Student: What is the target, and where is its site?

Tutor: It is a putative lipoprotein from Hyphomonas. The site spans several strands and the neighbouring loops and helices, mixing hydrophobic and acidic side chains.

Student: The target sequence is: MNALKLSLATLGLSLLVAGCGGGDARESDAPGAQPATAQGTPKVPEPEAKREWGDCDLFTREELTDAFGGHLTFGDLSGYRGRGSSCTVTVQGYEGEFILQAESRKAFENRRETYKEYVRQGSAKMEDVGVGVEGYVINNAQVIAIDAEGRAINVALQLFVFGDDLPMSPEQVSIGVQTIAQKALDRL

The starting design, a 68-residue minibinder, is: MTELEREVVELAMKLKGLSLEDIVSLREKRYKGKRYFRVRTVDREAYFFVYEDGRLREVFNPSLGDPQ

A model of the two together, with the target as the first chain:
Amino acid sequence: MNALKLSLATLGLSLLVAGCGGGDARESDAPGAQPATAQGTPKVPEPEAKREWGDCDLFTREELTDAFGGHLTFGDLSGYRGRGSSCTVTVQGYEGEFILQAESRKAFENRRETYKEYVRQGSAKMEDVGVGVEGYVINNAQVIAIDAEGRAINVALQLFVFGDDLPMSPEQVSIGVQTIAQKALDRL
Amino acid sequence: MTELEREVVELAMKLKGLSLEDIVSLREKRYKGKRYFRVRTVDREAYFFVYEDGRLREVFNPSLGDPQ
């Protein structure tokens, strides 16, 4: 993974760094399958017809639109794989994205402890919610959650907007991210 | 990079345990006389800051008007 530092002369441009592919050469698949292509089984379950989307297979744009009450218009879904995976989705008229990431138990635990420390410092608000077997909403805009099998998700609406520019209350945003988080977690 | 922008990056690194290599971009917006910053990481995380009254502090997703 090459994360190139960008000399910031003008803000607002995110450099997308292509993730490094990490091959896993375990048992290739069921008997009688394919040529021995170096294609590892994805850690995040994929529907077979949508493998290249990765985490983008865990929800649809329609579901996302409905989860936020139709108040936001979502654009292109963009799958990313590197050391982890994500799906980012643009929001028309706004700077920023919706992001969803299937994650390991370790990643969930690291986020949970980090966010609890932010709460102790007075820097964040964190609430238990009924997503997964252990789930939290952070600052009304982010959900981390884990299921009984140790599969975890991180979901956030990360828009760079102010005050009344967003046509949703914090509570409506919170409900939206929780809704998508539960749907995606059920499909891992 | 301006001195304030450097201060934002340094504060983000300190508060979030990041190295400089984790920082992908820095974005500034001005709103109601205040300067807000978004720091983006290689993991697609975003952190937000405001510069006000000669002080720099973290805010938590300004789109929600979260009081801090």

How are changes judged?

Tutor: Each effect is inferred from a model's assessment of the interface, so structures and outcomes are computed, not measured. Every variant is compared with the working design, the best so far. Replaced residues are always the binder's, and the partners they touch are the target's.

Student: What about proline in place of Leu20, which has no steady partner, and lysine in place of Glu45, which forms a salt bridge with Arg111?

Tutor: The variant scores about level with the start, which stays. Pro20 has no lasting contact, and Lys45 only grazes Gln101. The salt bridge seems dispensable.

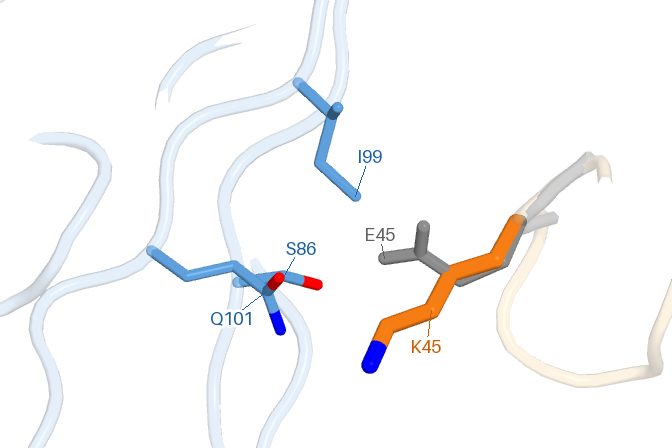
Lysine in place of Glu45 near target Ser86, Ile99 and Gln101, with the old side chain gray, the new one orange and target residues blue. The close-ups each come from a single predicted structure, whose polar contacts are dashed; the text follows the consensus of the predictions, so the two can differ.

Student: And tryptophan in place of Glu45, again exchanging that bridge, with phenylalanine in place of Glu58, which has no regular partner?

Tutor: This scores above the start and becomes the working design. Trp45 lies across the target's strands, including Ile99, Ala156 and Gln158, and hydrogen-bonds to Gln101. Phe58 meets Tyr118. Both rings probably bury exposed surface, though their contributions cannot be separated.

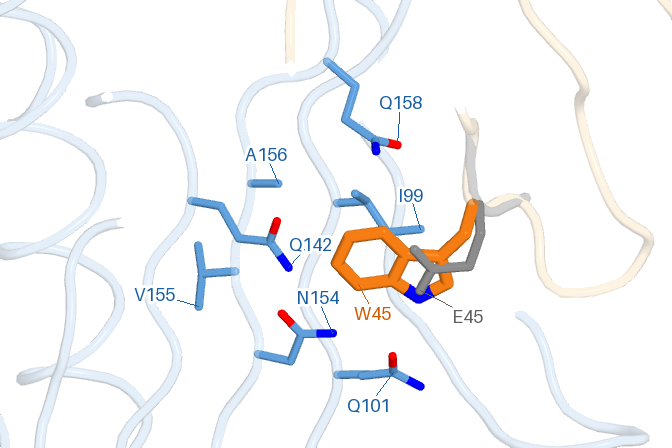
Tryptophan in place of Glu45, with target Ile99, Gln101, Ala156 and Gln158.

Student: Take isoleucine in place of Leu20, now against the target's Cys20, and glutamine in place of Arg27, which pairs with Glu95.

Tutor: A weaker binder is expected, so neither is kept. Ile20 loses its contact, and Gln27 rests on Phe160. Binder Arg38 also leaves Glu95, so lost charge pairing may contribute.

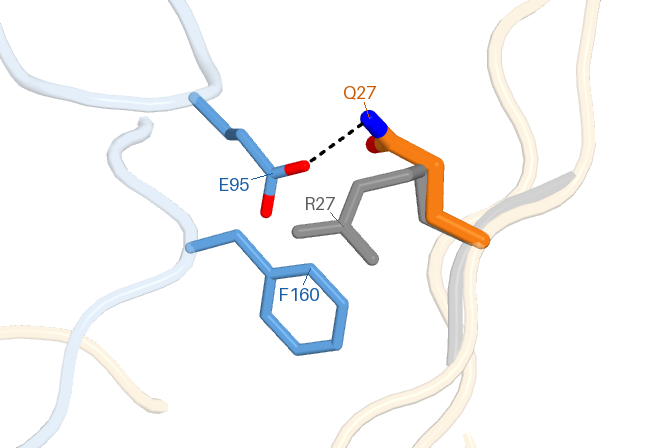
Glutamine in place of Arg27, with target Glu95 and Phe160.

Student: What of glutamine in place of Tyr31, which lies on Phe162, and leucine in place of Phe60, which touches Tyr115, Tyr118, Ala124, Ile138 and Asn139?

Tutor: The pair is inferior by the score and is dropped. Gln31 still reaches Phe162, and Leu60 keeps every partner but Asn139. Binder Ser63 loses its backbone-to-backbone bond with Val161, suggesting a poorer loop fit, but either replacement could be responsible.

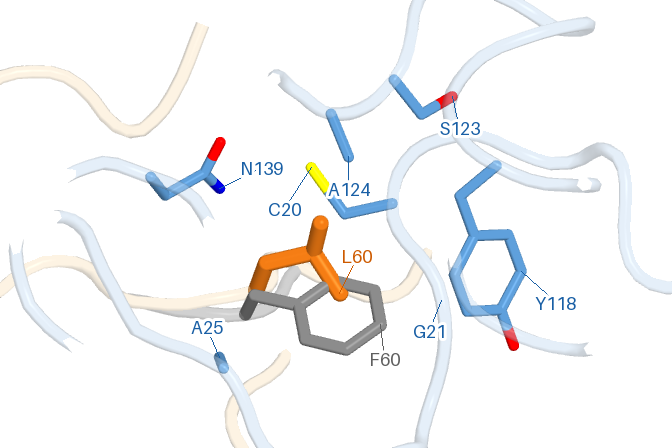
Leucine in place of Phe60, with target Tyr118, Ser123, Ala124 and Asn139.

Student: Suppose we put phenylalanine in place of Leu64, which sits among Asn140, Ala141, Pro170 and Val173.

Tutor: It scores far above the working design and takes over. Phe64 adds Leu159, Leu166 and Met168 as neighbours, and its backbone hydrogen-bonds to Asn140. The larger ring apparently fills this hydrophobic pocket more completely.

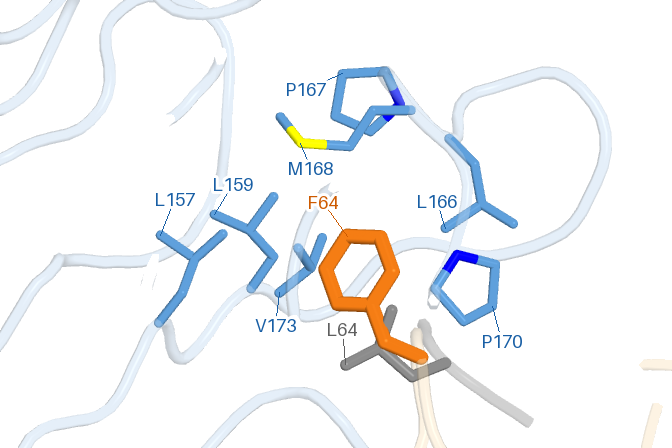
Phenylalanine in place of Leu64, with target Leu159, Leu166, Met168, Pro170 and Val173.

Student: How about glutamate in place of Leu15, a helix residue currently without a steady partner?

Tutor: That is expected to be a much weaker binder, and leucine stays. Glu15 merely brushes Tyr118, so direct contacts explain little. The charge may disturb the binder's own packing.

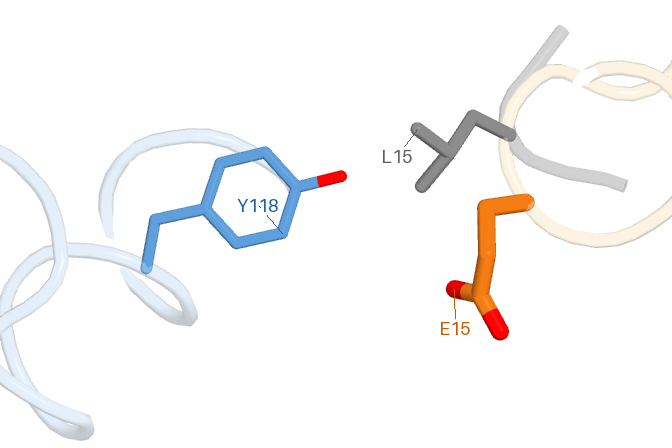
Glutamate in place of Leu15, with target Tyr118.

Student: Consider glutamine in place of Ala46, whose backbone bonds to Gln158, and valine in place of Phe60, still in the patch around Tyr115 and Tyr118.

Tutor: Superior by the score, this is the new working design. Gln46 adds packing and another hydrogen bond with Gln158. Val60 retains Tyr115, Tyr118 and Ala124, while its backbone and that of binder Phe58 bond to Ser123. The loop may settle closer, but leucine here accompanied a decline, so shrinking this residue cannot take the credit alone.

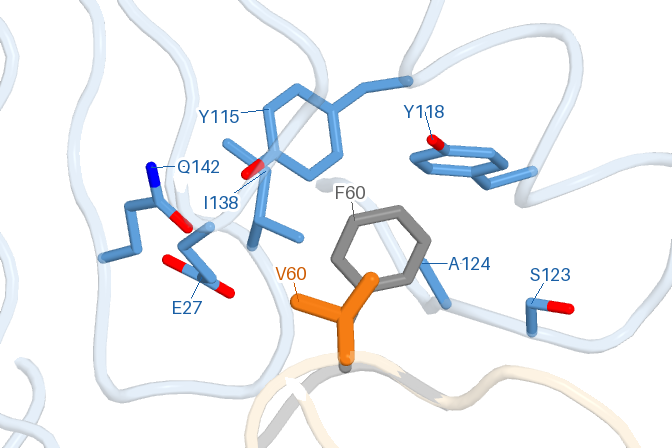
Valine in place of Phe60, with target Tyr115, Tyr118, Ser123 and Ala124.

Student: What happens with glycine in place of Tyr36, which leans on Phe160 and Phe162?

Tutor: The variant falls far below the working design and is discarded. Gly36 hardly reaches either ring. It presumably leaves a gap in the aromatic packing, and may loosen the binder's strand.

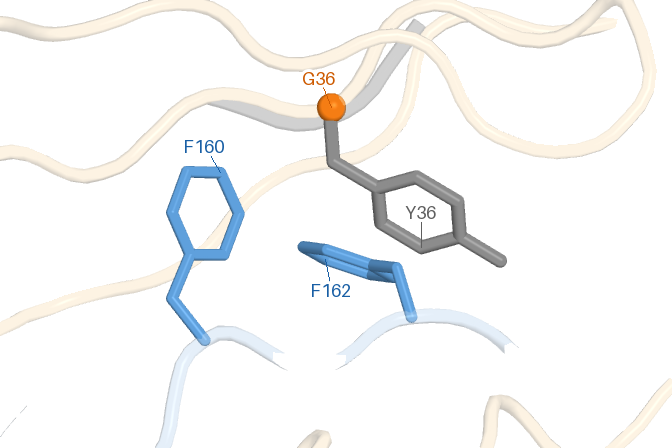
Glycine in place of Tyr36, with target Phe160 and Phe162.

Student: And tyrosine in place of Asp22, which skims Arg83, with leucine in place of Phe64, the pocket residue?

Tutor: Much weaker binding is predicted, so both are left behind. Tyr22 still only skims Arg83, while Leu64 loses Leu159. An underfilled pocket is the likely cause, matching the earlier single replacement there.

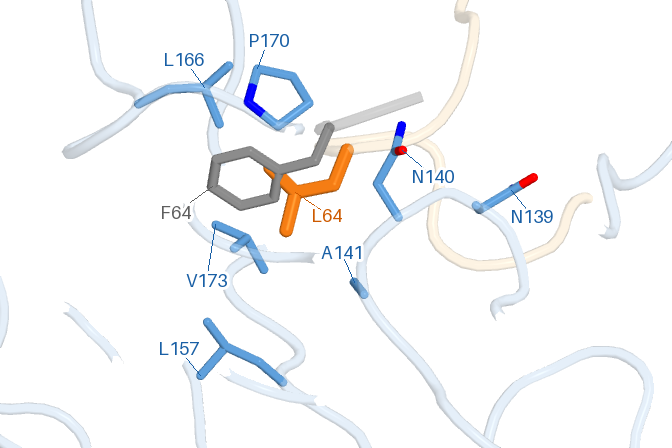
Leucine in place of Phe64, with target Ala141, Leu166, Pro170 and Val173.

Student: What about proline in place of Arg40, the partner of Glu97, and lysine in place of Pro62, which rests on Phe162?

Tutor: By the score this is greatly inferior, and neither stays. Pro40 has no stable contact, and Lys62 leaves Phe162, barely reaching Leu159. Beyond those losses, proline suits strands poorly, and lysine may slacken the loop.

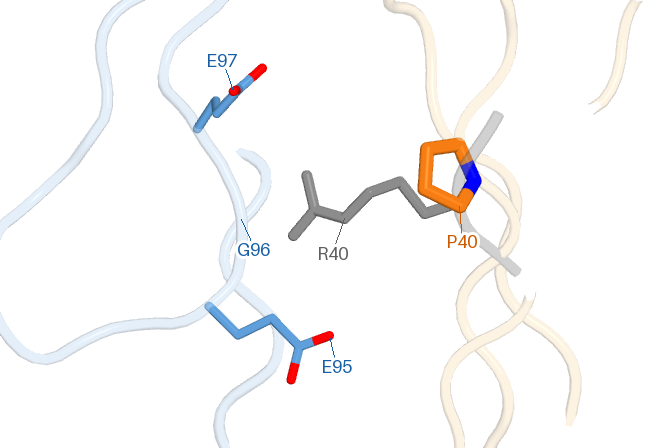
Proline in place of Arg40, with target Glu95, Gly96 and Glu97.

Student: Take methionine in place of Arg44, which hydrogen-bonds to Thr88 and lies against it and Glu97.

Tutor: It scores well below the working design, so arginine remains. Met44 keeps only the packing on Thr88. This polar, acidic spot seems to prefer a positively charged hydrogen-bond donor.

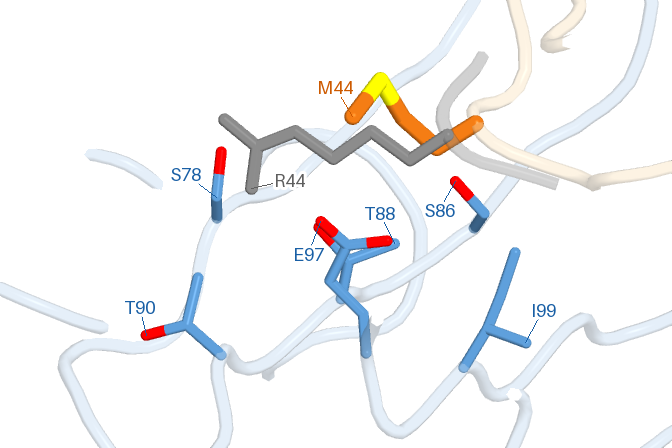
Methionine in place of Arg44, with target Thr88, Thr90 and Glu97.

Student: How about arginine in place of Gln46, bonded to Gln158, and tyrosine in place of Phe64, in the pocket by Leu159?

Tutor: We expect a far weaker binder and keep neither. Arg46 gains a salt bridge with Glu97 but loses a bond to Gln158. Tyr64 parts from Asn140, Ala141 and Leu159. Its hydroxyl may be unwelcome among nonpolar residues, although arginine could share the blame.

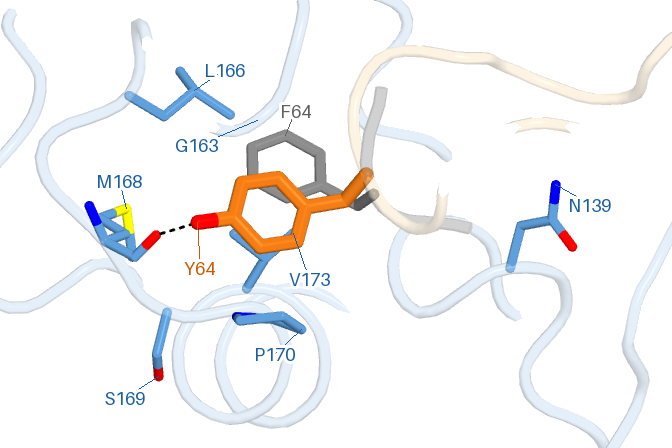
Tyrosine in place of Phe64, with target Leu166, Ser169, Pro170 and Val173.

Student: What of tyrosine in place of Arg38, which pairs with Glu95 and touches Phe160, and leucine in place of Pro62, on Phe162?

Tutor: Together they score far lower and are set aside. Tyr38 keeps Phe160 without the salt bridge, and Leu62 moves to Phe160. Crowding there, or losing proline's rigidity, could be the cause.

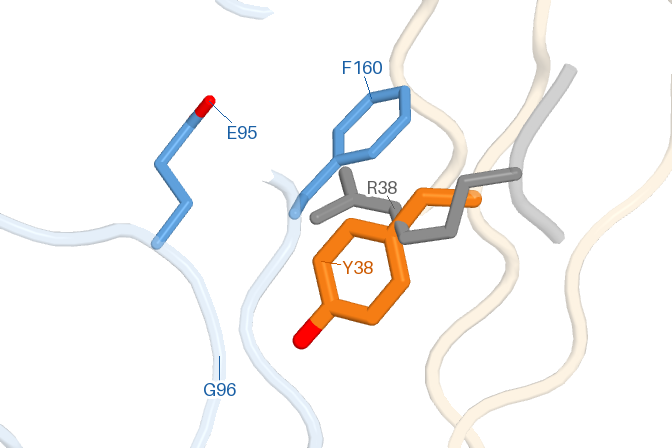
Tyrosine in place of Arg38, with target Glu95 and Phe160.

Student: Consider lysine in place of Trp45, which covers Ile99, Ala156 and Gln158, and leucine in place of Phe64 in its pocket.

Tutor: This variant is markedly inferior by the score and is not adopted. Lys45 abandons those strands for Ala30 and Ala33, and Leu64 again misses Leu159. Both aromatic anchors are gone, though leucine alone might explain the drop.

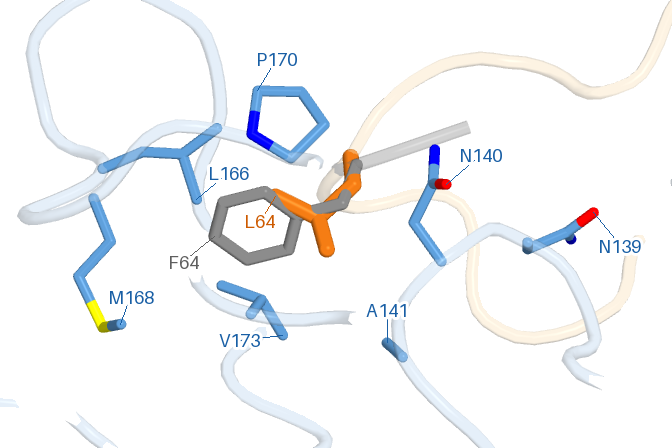
Leucine in place of Phe64, with target Asn140, Ala141, Leu166 and Val173.

Student: And glycine in place of Arg38, the residue contacting Glu95 and Phe160?

Tutor: The score is essentially unchanged, and the working design stands. Gly38 scarcely touches Phe160, but binder Arg27 gains a bond to Glu95's backbone, perhaps compensating. So losing this bridge probably does not explain the drop with Tyr38 and Leu62.

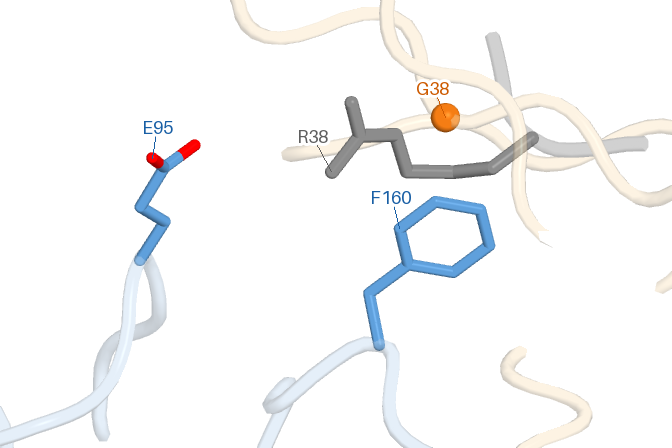
Glycine in place of Arg38, with target Glu95 and Phe160.

Student: What about tyrosine in place of Glu5, which has no steady partner, and tyrosine in place of Phe37, which just grazes Phe160?

Tutor: The prediction is a much weaker binder, so both are rejected. Neither tyrosine holds a target contact, leaving the result largely unexplained. Binder Arg27 and Lys29 lose contacts with Phe160, perhaps through a change in the binder's fold.

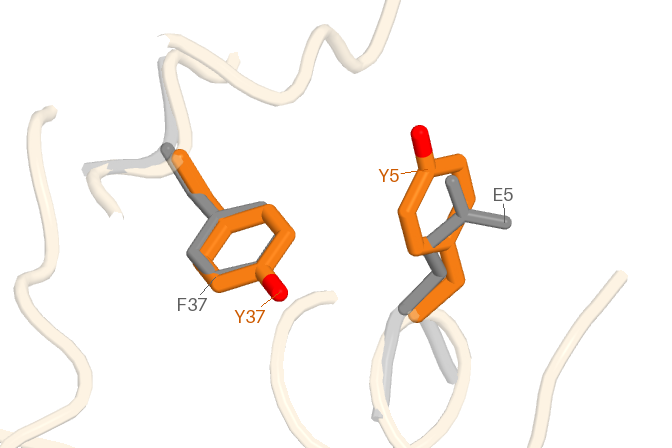
Tyrosine in place of Glu5 and of Phe37, with no target residue close enough to draw.

Student: Which design is best overall?

Tutor: The one carrying Trp45, Gln46, Phe58, Val60 and Phe64. It scores far above the start, with a confidently predicted interface.

Its sequence is: MTELEREVVELAMKLKGLSLEDIVSLREKRYKGKRYFRVRTVDRWQYFFVYEDGRLRFVVNPSFGDPQ

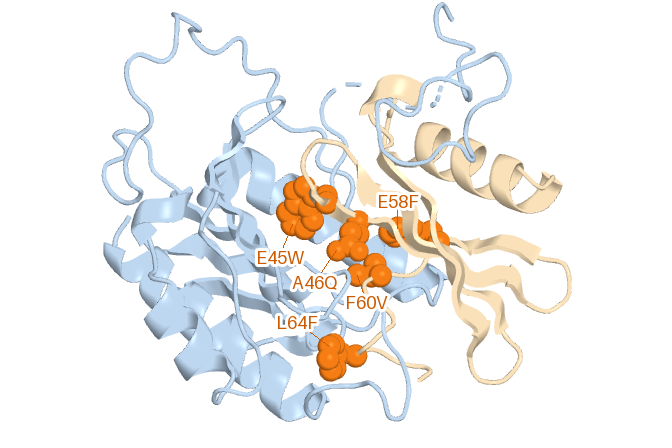
The final complex, with the target pale blue, the binder pale orange and side chains differing from the start as orange spheres.

Student: What does this target want from a binder?

Tutor: The predictions most clearly favor phenylalanine at binder position 64, in the pocket by Leu159, Leu166 and Val173; tyrosine at 36, against Phe160 and Phe162; and arginine at 44, beside Thr88 and Glu97. Each has support from a single replacement.

Paired replacements suggest tryptophan at 45 over Ile99, glutamine at 46 bonding to Gln158, phenylalanine at 58 and valine at 60 by Tyr118, and proline at 62 on Phe162. They also favor keeping binder Arg27 and Arg40 opposite Glu95 and Glu97, whereas Arg38 appears expendable.

The predictions argue against leucine or probably tyrosine at 64, stripping the ring from 36, and a negative charge at 15. Even positions that hardly touch the target call for caution, since they may hold the binder in shape.